The target is a RelE/ParE family toxin from a type II toxin-antitoxin system of Hyphomicrobium sp., possibly a single domain of it. The binder is a 125-residue nanobody.

Target sequence: MRIEFAAAAERELDEVVSYFEARRPGLGLAFAAEVASAVARIEQYPNARQSLSGGTRRCLLRKFEYGLVYQVRGDVATVYAVMHLRRRPTYWRSRLDTK

Starting binder sequence: EVQLLESGGGLVQPGGSLRLSCAASGRTSSTYLMGWFRQAPGKGREFVATIIWSSGSTYYGDSVKGRFTISRDNSKNTAYLQMNSLRAEDTAVYYCAAATSILGLVIPTENYNYWGQGTQVTVSS

Predicted complex (target, then binder):
């Protein structure tokens, strides 16, 4: 299983890491470590979580109120959002329209 | 087009210290992360430490946390790895690596774009 990030999700990751680093040095790296742990869980169990809408799934971070929204197609899991759990749950949906 | 040159490897006794340097040259303006990996005989590459080049924020692998320190000197385009309290299991070839994307923190092996030749560190009595 290969994991990749859509450009919008990569930008969100950079934005969230930058946000936490601005609050306290090292906190953004702690966030990135939690994202890495979530990526490892997706890689190991890509279909374990129930499908949401549009064939998407969400993997929650353990220490932050964020989740990775992803979709599995073949042997690739694509992360479409690094989503704060208090946001509208569908704000990323247009990102699935990329061809 | 970024070239990385490691130095500072060698033989050291357990409990000792060693400092590695990694000088970057070429098109270094796109560097997001500079970091260190290591590979012991018969094993895969293991993440050791990384630094966000612009902010200086650092992240460490669990096996080296508290013993190793990564730092940078932006004026020399050089990263350093200070290795203290060395143990036999730290014996490995140490590679400097650079990434152009934050993804080097979350999917490290696929997202470090540039690699040095490696420098041998041997911890033995």
């Amino acid at each position: 299983m290969r994991i990749e990030f859509a450009a919008a999700a990569e930008r969100e990751l950079d934005e969230v890491v930058s946000y936490f680093e601005a609050r306290r040095p090292g906190l953004g790296l702690a966030f990135a470590a939690e994202v890495a742990s979530a990526v490892a869980r997706i890689e190991q169990y890509p279909n374990a979580r129930q499908s949401l809408s549009g064939g998407t799934r969400r993997c929650l971070l353990r220490k932050f109120e964020y989740g990775l929204v992803y979709q599995v197609r073949g042997d690739v899991a694509t992360v479409y959002a690094v989503m704060h759990l208090r946001r509208r749950p569908t704000y990323w949906r247009s990102r699935l329209d990329t061809k | 087009e970024v070239q990385l040159l490691e130095s500072g490897g060698g033989l050291v006794q357990p409990g000792g210290s060693l400092r590695l340097s990694c000088a970057a040259s070429g098109r270094t303006s796109s560097t997001y992360l500079m970091g260190w990996f290591r590979q012991a005989p018969g094993k895969g590459r293991e993440f050791v430490a990384t630094i966000i080049w612009s902010s200086g924020s650092t992240y460490y692998g669990d096996s080296v946390k508290g013993r190793f320190t990564i730092s940078r000197d932006n004026s020399k385009n050089t990263a350093y790895l200070q290795m203290n309290s060395l143990r036999a299991e730290d014996t490995a070839v140490y590679y400097c690596a650079a990434a152009t994307s934050i993804l080097g923190l979350v999917i490290p092996t696929e997202n470090y774009n540039y690699w040095g030749q490696g420098t041998q560190v041997t911890v033995s009595s």

The site is a mostly helical surface beside a strand. Target residues I3 and F5 on the strand join L13, V17, L29, A32 and V35 on the helices in a hydrophobic patch, accompanied by acidic E10, D14 and E21. The binder's CDR3 loop covers much of the patch, CDR2 meets target E21 and L29, and CDR1 reaches target D14. Numbering is sequential along each chain and follows no antibody scheme.

None of the structures or outcomes here has been measured; all are computed predictions. Each trial makes swaps in the working design, the best binder so far, which is initially the starting sequence.

## Trial 1: S55Y/L103Y/V106M

Problem: How does binding shift, if at all, with S55Y/L103Y/V106M?

Solution: Predicted binding shifts sharply downward. In the working design, binder S55 grazes target E21, L103 rests against target F5 and E10, and V106 sits among target F5, L13, A32 and V35. The variant cannot be placed reliably. All three side chains grow, so crowding is plausible, but no single swap can be blamed.

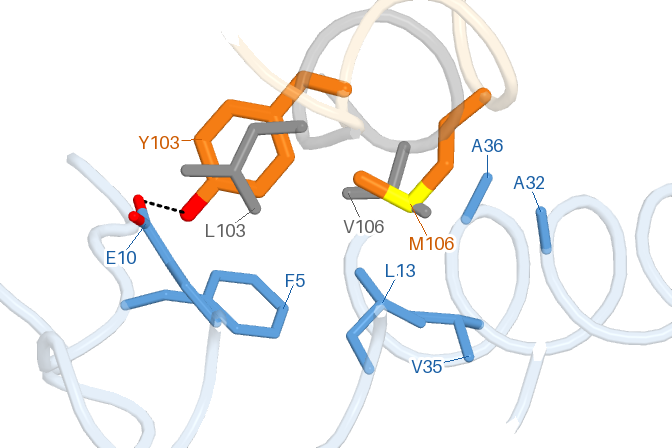
V106M and L103Y near target F5, E10, L13, A32 and V35, with old side chains gray, new ones orange and target residues blue. The close-ups each come from a single predicted structure, whose polar contacts are dashed; the text goes by what most predictions agree on, which may be fewer bonds.

## Trial 2: V106A

Problem: Does V106A make the binder bind better?

Solution: No, predicted binding stays about the same. Alanine gives up valine's hydrophobic contacts and only brushes target A36, while binder Y32 stops packing against target D14. The contacts do not explain why these losses cost so little.

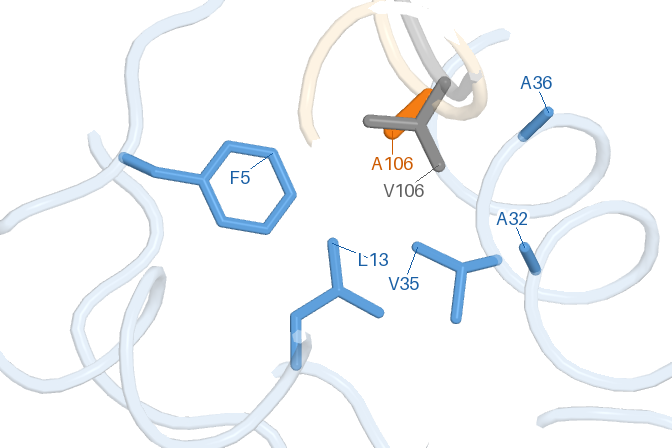
V106A beside target F5, L13, A32, V35 and A36.

## Trial 3: S57N/T58W/L103M

Problem: Would S57N/T58W/L103M be preferred over the working design?

Solution: No; neither is predicted to bind better. In CDR2, N57 loses serine's hydrogen bond to target E21, and W58, like threonine, only skims target L29. Flexible, nonpolar M103 preserves leucine's contacts with target F5 and E10. Binder Y32 and I102 release target D14, while I102 gains target A32.

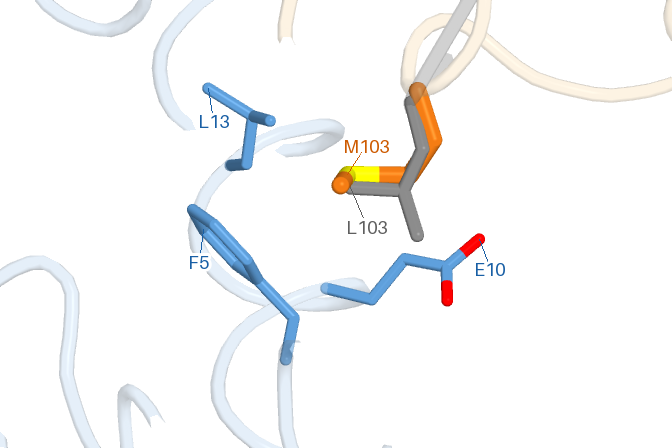
L103M beside target F5, E10 and L13.

## Trial 4: Y32P/S57M/L105I

Problem: Is Y32P/S57M/L105I an upgrade for binding?

Solution: No, it is a predicted downgrade, with no dependable pose. The swaps remove the binder hydroxyls at 32 and 57, positions that hydrogen-bond to target D14 and E21, and reshape binder L105, which lies against target L29 and A32. Proline may also distort CDR1, but these effects cannot be separated.

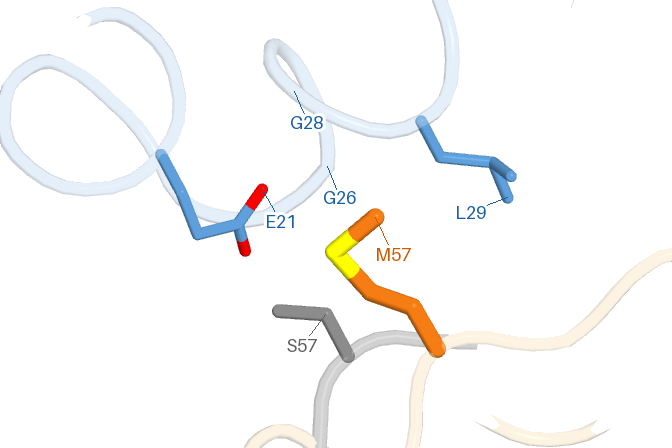
S57M beside target E21, G26, G28 and L29.

## Trial 5: S55A/Y59F/L103F

Problem: Which way, if any, does S55A/Y59F/L103F move binding?

Solution: Computed binding moves far downward. The binder loses hydroxyls at 55, near target E21, and at 59, against target L29, while gaining a ring at 103. Each swap looks modest, and without a trustworthy pose the large drop remains unexplained.

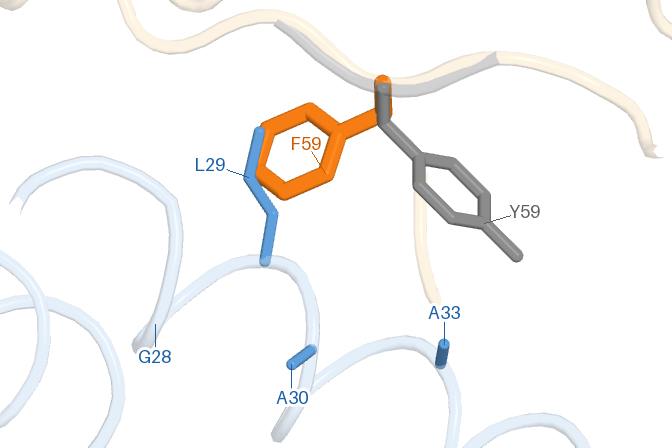
Y59F, overlaid on the earlier design's pose, near target L29, A30 and A33.

## Trial 6: I52F/S57D/L103V

Problem: Does I52F/S57D/L103V improve binding?

Solution: No, it is predicted to bind worse, and its placement is uncertain. Binder I52, which touches target L29, becomes bulkier, while L103 becomes shorter. Aspartate at 57 puts a negative charge where serine bonds to acidic target E21. Repulsion and poorer fit are both possible causes.

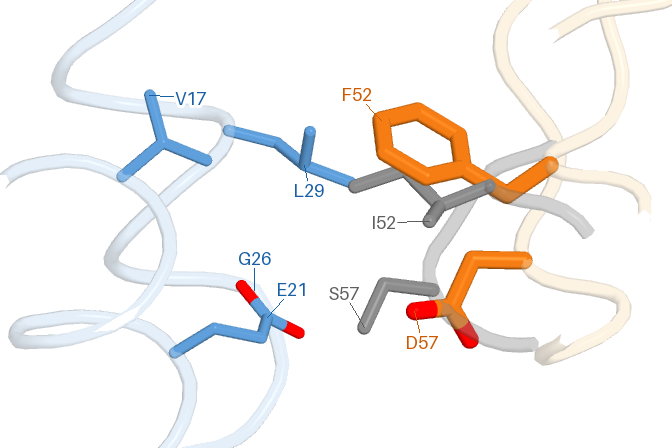
S57D and I52F near target V17, E21, G26 and L29.

## Trial 7: S55A/I102N/I107V

Problem: Would S55A/I102N/I107V be the better choice for engaging the target?

Solution: No, the working design is predicted to bind far better. Its I102 covers target L13, D14 and V17, and its I107 meets target I3 and F5. Polar asparagine and shorter valine may weaken that largely hydrophobic packing, although the variant has no reliable pose and S55A could contribute.

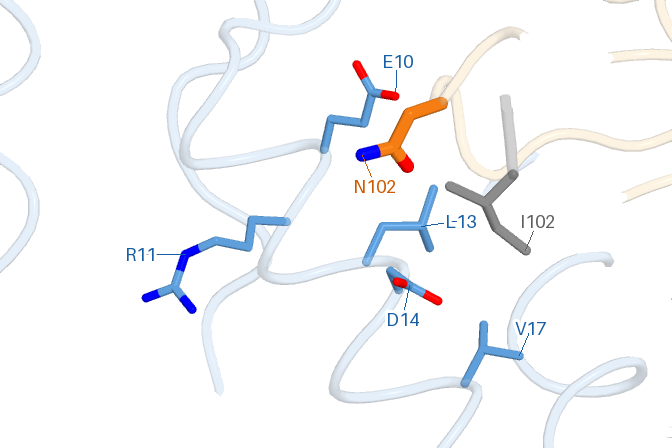
I102N, overlaid on the earlier design's pose, near target L13, D14 and V17.

## Trial 8: S57N/S101K/L103P

Problem: Is S57N/S101K/L103P a step up from the working design?

Solution: No, it is a large step down in modelled binding. The swaps replace the serines bonding to target E21 and E10 and put proline into CDR3. Lysine might seem suited to acidic E10, but no credible pose emerges to show such a pairing.

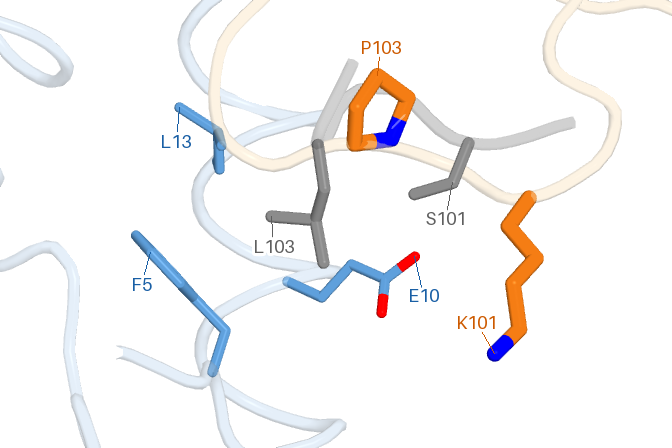
L103P and S101K, overlaid on the earlier design's pose, near target F5, E10 and L13.

## Trial 9: S57Y

Problem: How does binding respond to S57Y?

Solution: Predicted binding hardly shifts. Tyrosine trades serine's hydrogen bond to target E21 for packing against E21 and P25, and binder I107 picks up target V39. The new packing may roughly offset the lost bond.

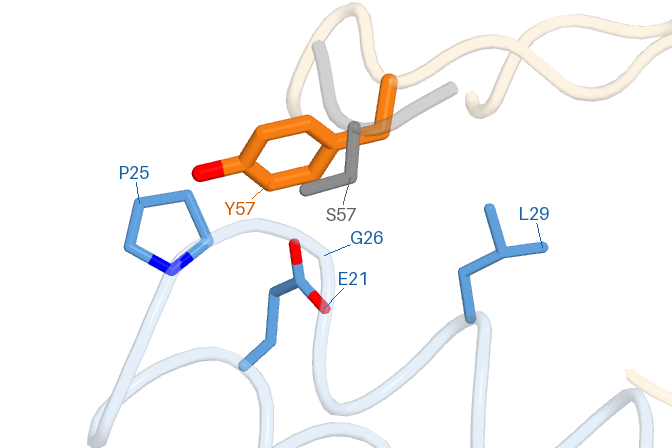
S57Y beside target E21, P25, G26 and L29.

## Trial 10: L103R

Problem: Does L103R strengthen binding?

Solution: No, predicted binding weakens, and the pose becomes uncertain. Arginine could in principle pair with target E10, but the leucine it replaces also lies against target F5. A charged group probably suits that spot less well than a nonpolar one.

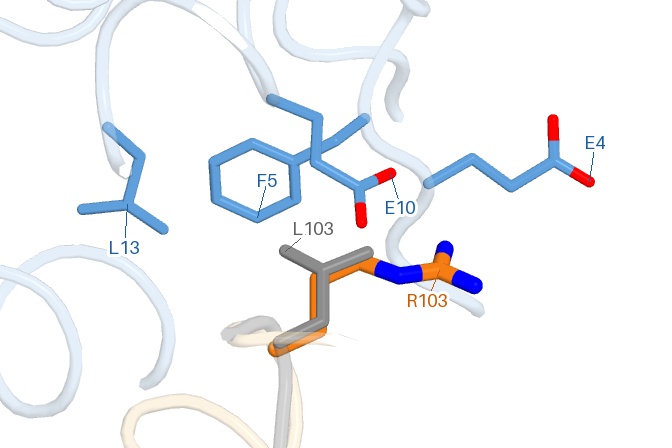
L103R beside target E4, F5, E10 and L13.

## Trial 11: T58N/S101Y/L103G

Problem: Would T58N/S101Y/L103G be favored over the working design?

Solution: No, the working design is expected to bind far better. Glycine removes the side chain covering target F5, tyrosine replaces the small serine bonded to target E10, and position 58 has little contact to lose. With no reliable pose, disruption of CDR3 is only an inference.

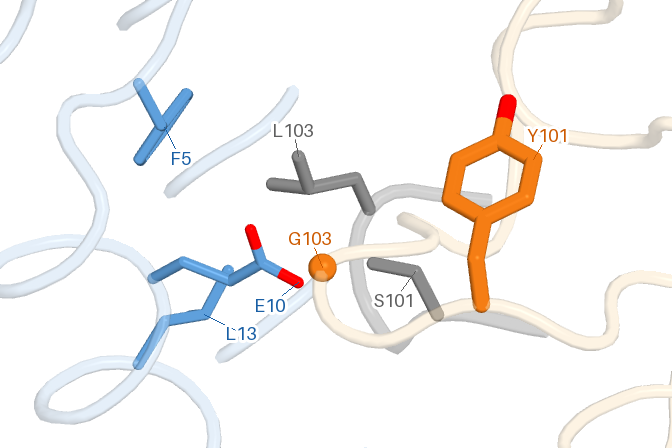
L103G and S101Y, overlaid on the earlier design's pose, near target F5, E10 and L13.

## Trial 12: L103F

Problem: Is L103F alone an upgrade?

Solution: No, it is a sideways move in predicted binding. The ring keeps target F5 and E10 and adds L13. Binder Y59 gains target A30 and I102 gains target A32, while Y32 and I102 lose target D14. This swap alone therefore does not account for the drop in trial 5.

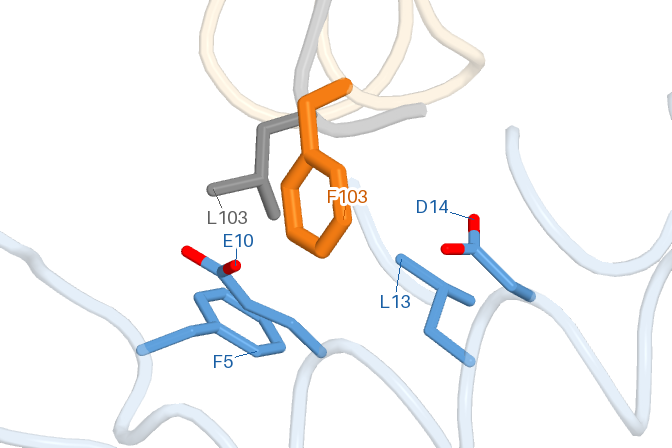
L103F beside target F5, E10, L13 and D14.

## Trial 13: L103P

Problem: How does binding shift, if at all, with L103P alone?

Solution: Predicted binding falls steeply, leaving no dependable pose. Proline lacks leucine's reach toward target F5 and restricts the backbone, so it may both remove packing and bend CDR3. It could be enough to explain trial 8.

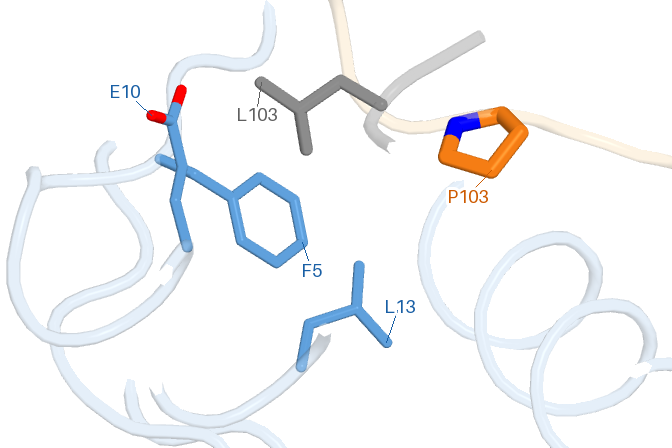
L103P beside target F5, E10 and L13.

## Trial 14: S57G

Problem: Does S57G make the binder bind better?

Solution: Yes, predicted binding goes up, and S57G joins the working design. Glycine gives up the hydrogen bond to target E21 and only grazes E21, P25, G26 and L29. Binder I102 gains target A32, and Y32 and I102 lose target D14, but those changes also occur without benefit in trials 3 and 12. Glycine's small size and backbone freedom may help CDR2 settle beside the target loop, though the contacts do not establish this.

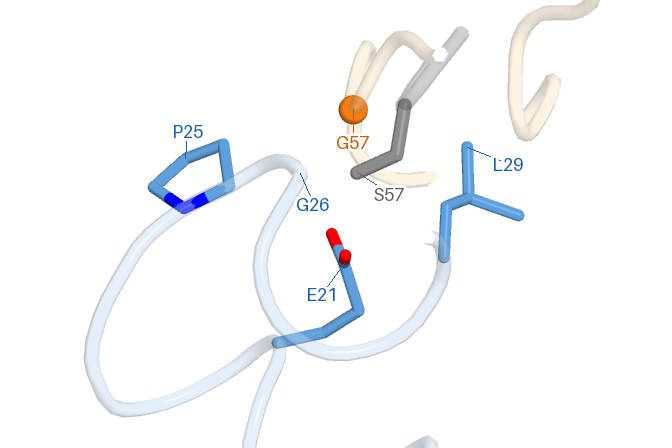
S57G beside target E21, P25, G26 and L29.

## Trial 15: V106I/I107L/Y112R

Problem: Would adding V106I/I107L/Y112R be preferred over S57G alone?

Solution: Yes, it is predicted to bind better, and all three swaps carry forward. The larger I106 keeps target A32 and V35, loses F5 and gains L13 and A36. Binder L107 retains target I3 and F5, while L105 leaves target A32. Position 112 makes no steady contact before or after. Fuller packing against the helices is plausible, but no swap is isolated, and the tolerated alanine in trial 2 argues against a simple size rule.

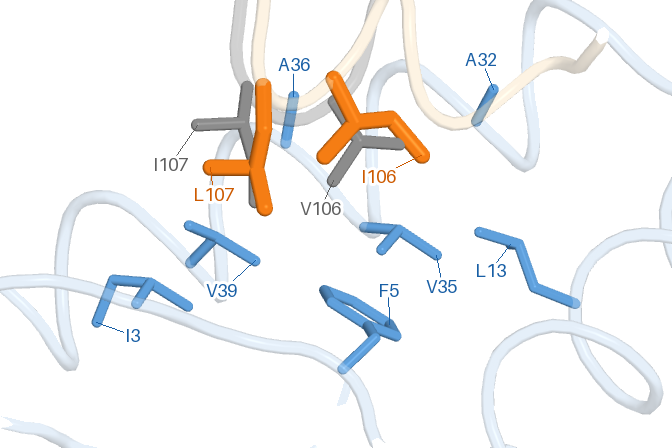
V106I and I107L among target I3, F5, L13, A32, V35 and A36.

## Trial 16: T31I

Problem: Is T31I an upgrade over the working design?

Solution: No, it is a predicted sideways move and is not kept. Neither residue at this CDR1 position holds a steady contact, so the added hydrophobic surface probably has nothing to cover.

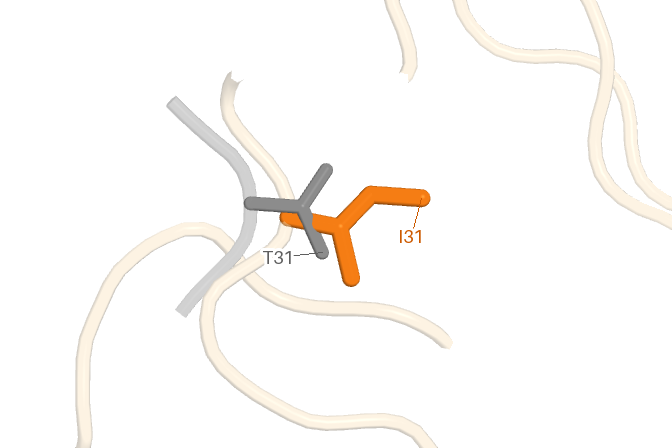
T31I, with no target residue close enough to draw.

## Trial 17: I102P

Problem: What does I102P do to binding?

Solution: Predicted binding stays roughly level, and the working design keeps isoleucine. Proline retains target L13 and V17 and exchanges A32 for D14. Its nonpolar ring apparently fits this point in CDR3, unlike the neighboring position 103.

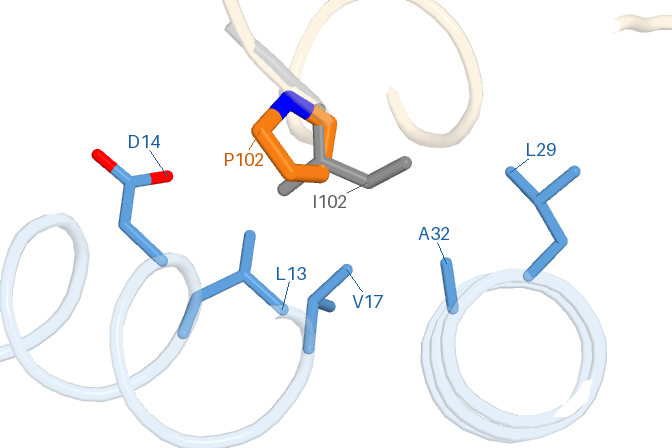
I102P beside target L13, D14, V17 and A32.

## What this target wants

The best design carries S57G/V106I/I107L/Y112R. It is predicted to bind far better than the start, with moderate confidence in its modelled interface.

Final binder sequence: EVQLLESGGGLVQPGGSLRLSCAASGRTSSTYLMGWFRQAPGKGREFVATIIWSSGGTYYGDSVKGRFTISRDNSKNTAYLQMNSLRAEDTAVYYCAAATSILGLILPTENRNYWGQGTQVTVSS

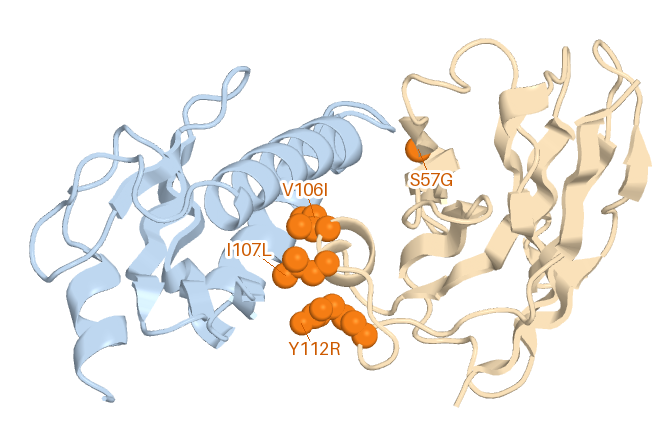
The final complex, with the target pale blue, the binder pale orange and side chains that differ from the start as orange spheres.

The predictions favor nonpolar CDR3 side chains across the hydrophobic patch. Binder I102 covers target L13, V17 and A32; L103 meets target F5, E10 and L13; I106 sits among target L13, A32, V35 and A36; and L107 covers target I3 and F5. Position 103 appears to need a sizeable hydrophobic residue such as leucine or phenylalanine, whereas 102 tolerates proline and 106 tolerates alanine.

In CDR2, the predictions favor glycine at 57. Binder T50, I52 and Y59 then gather around target L29, and binder S55 hydrogen-bonds to target E21. The starting hydrogen bonds from binder positions 32 and 57 appear dispensable.

The clearest swaps to avoid are proline and arginine at 103. A polar residue at 102 and an acidic one at 57 are also suspect, though each appears only alongside other swaps. Extra bulk alone, at 57 or 103, brings new contacts but no predicted gain in binding.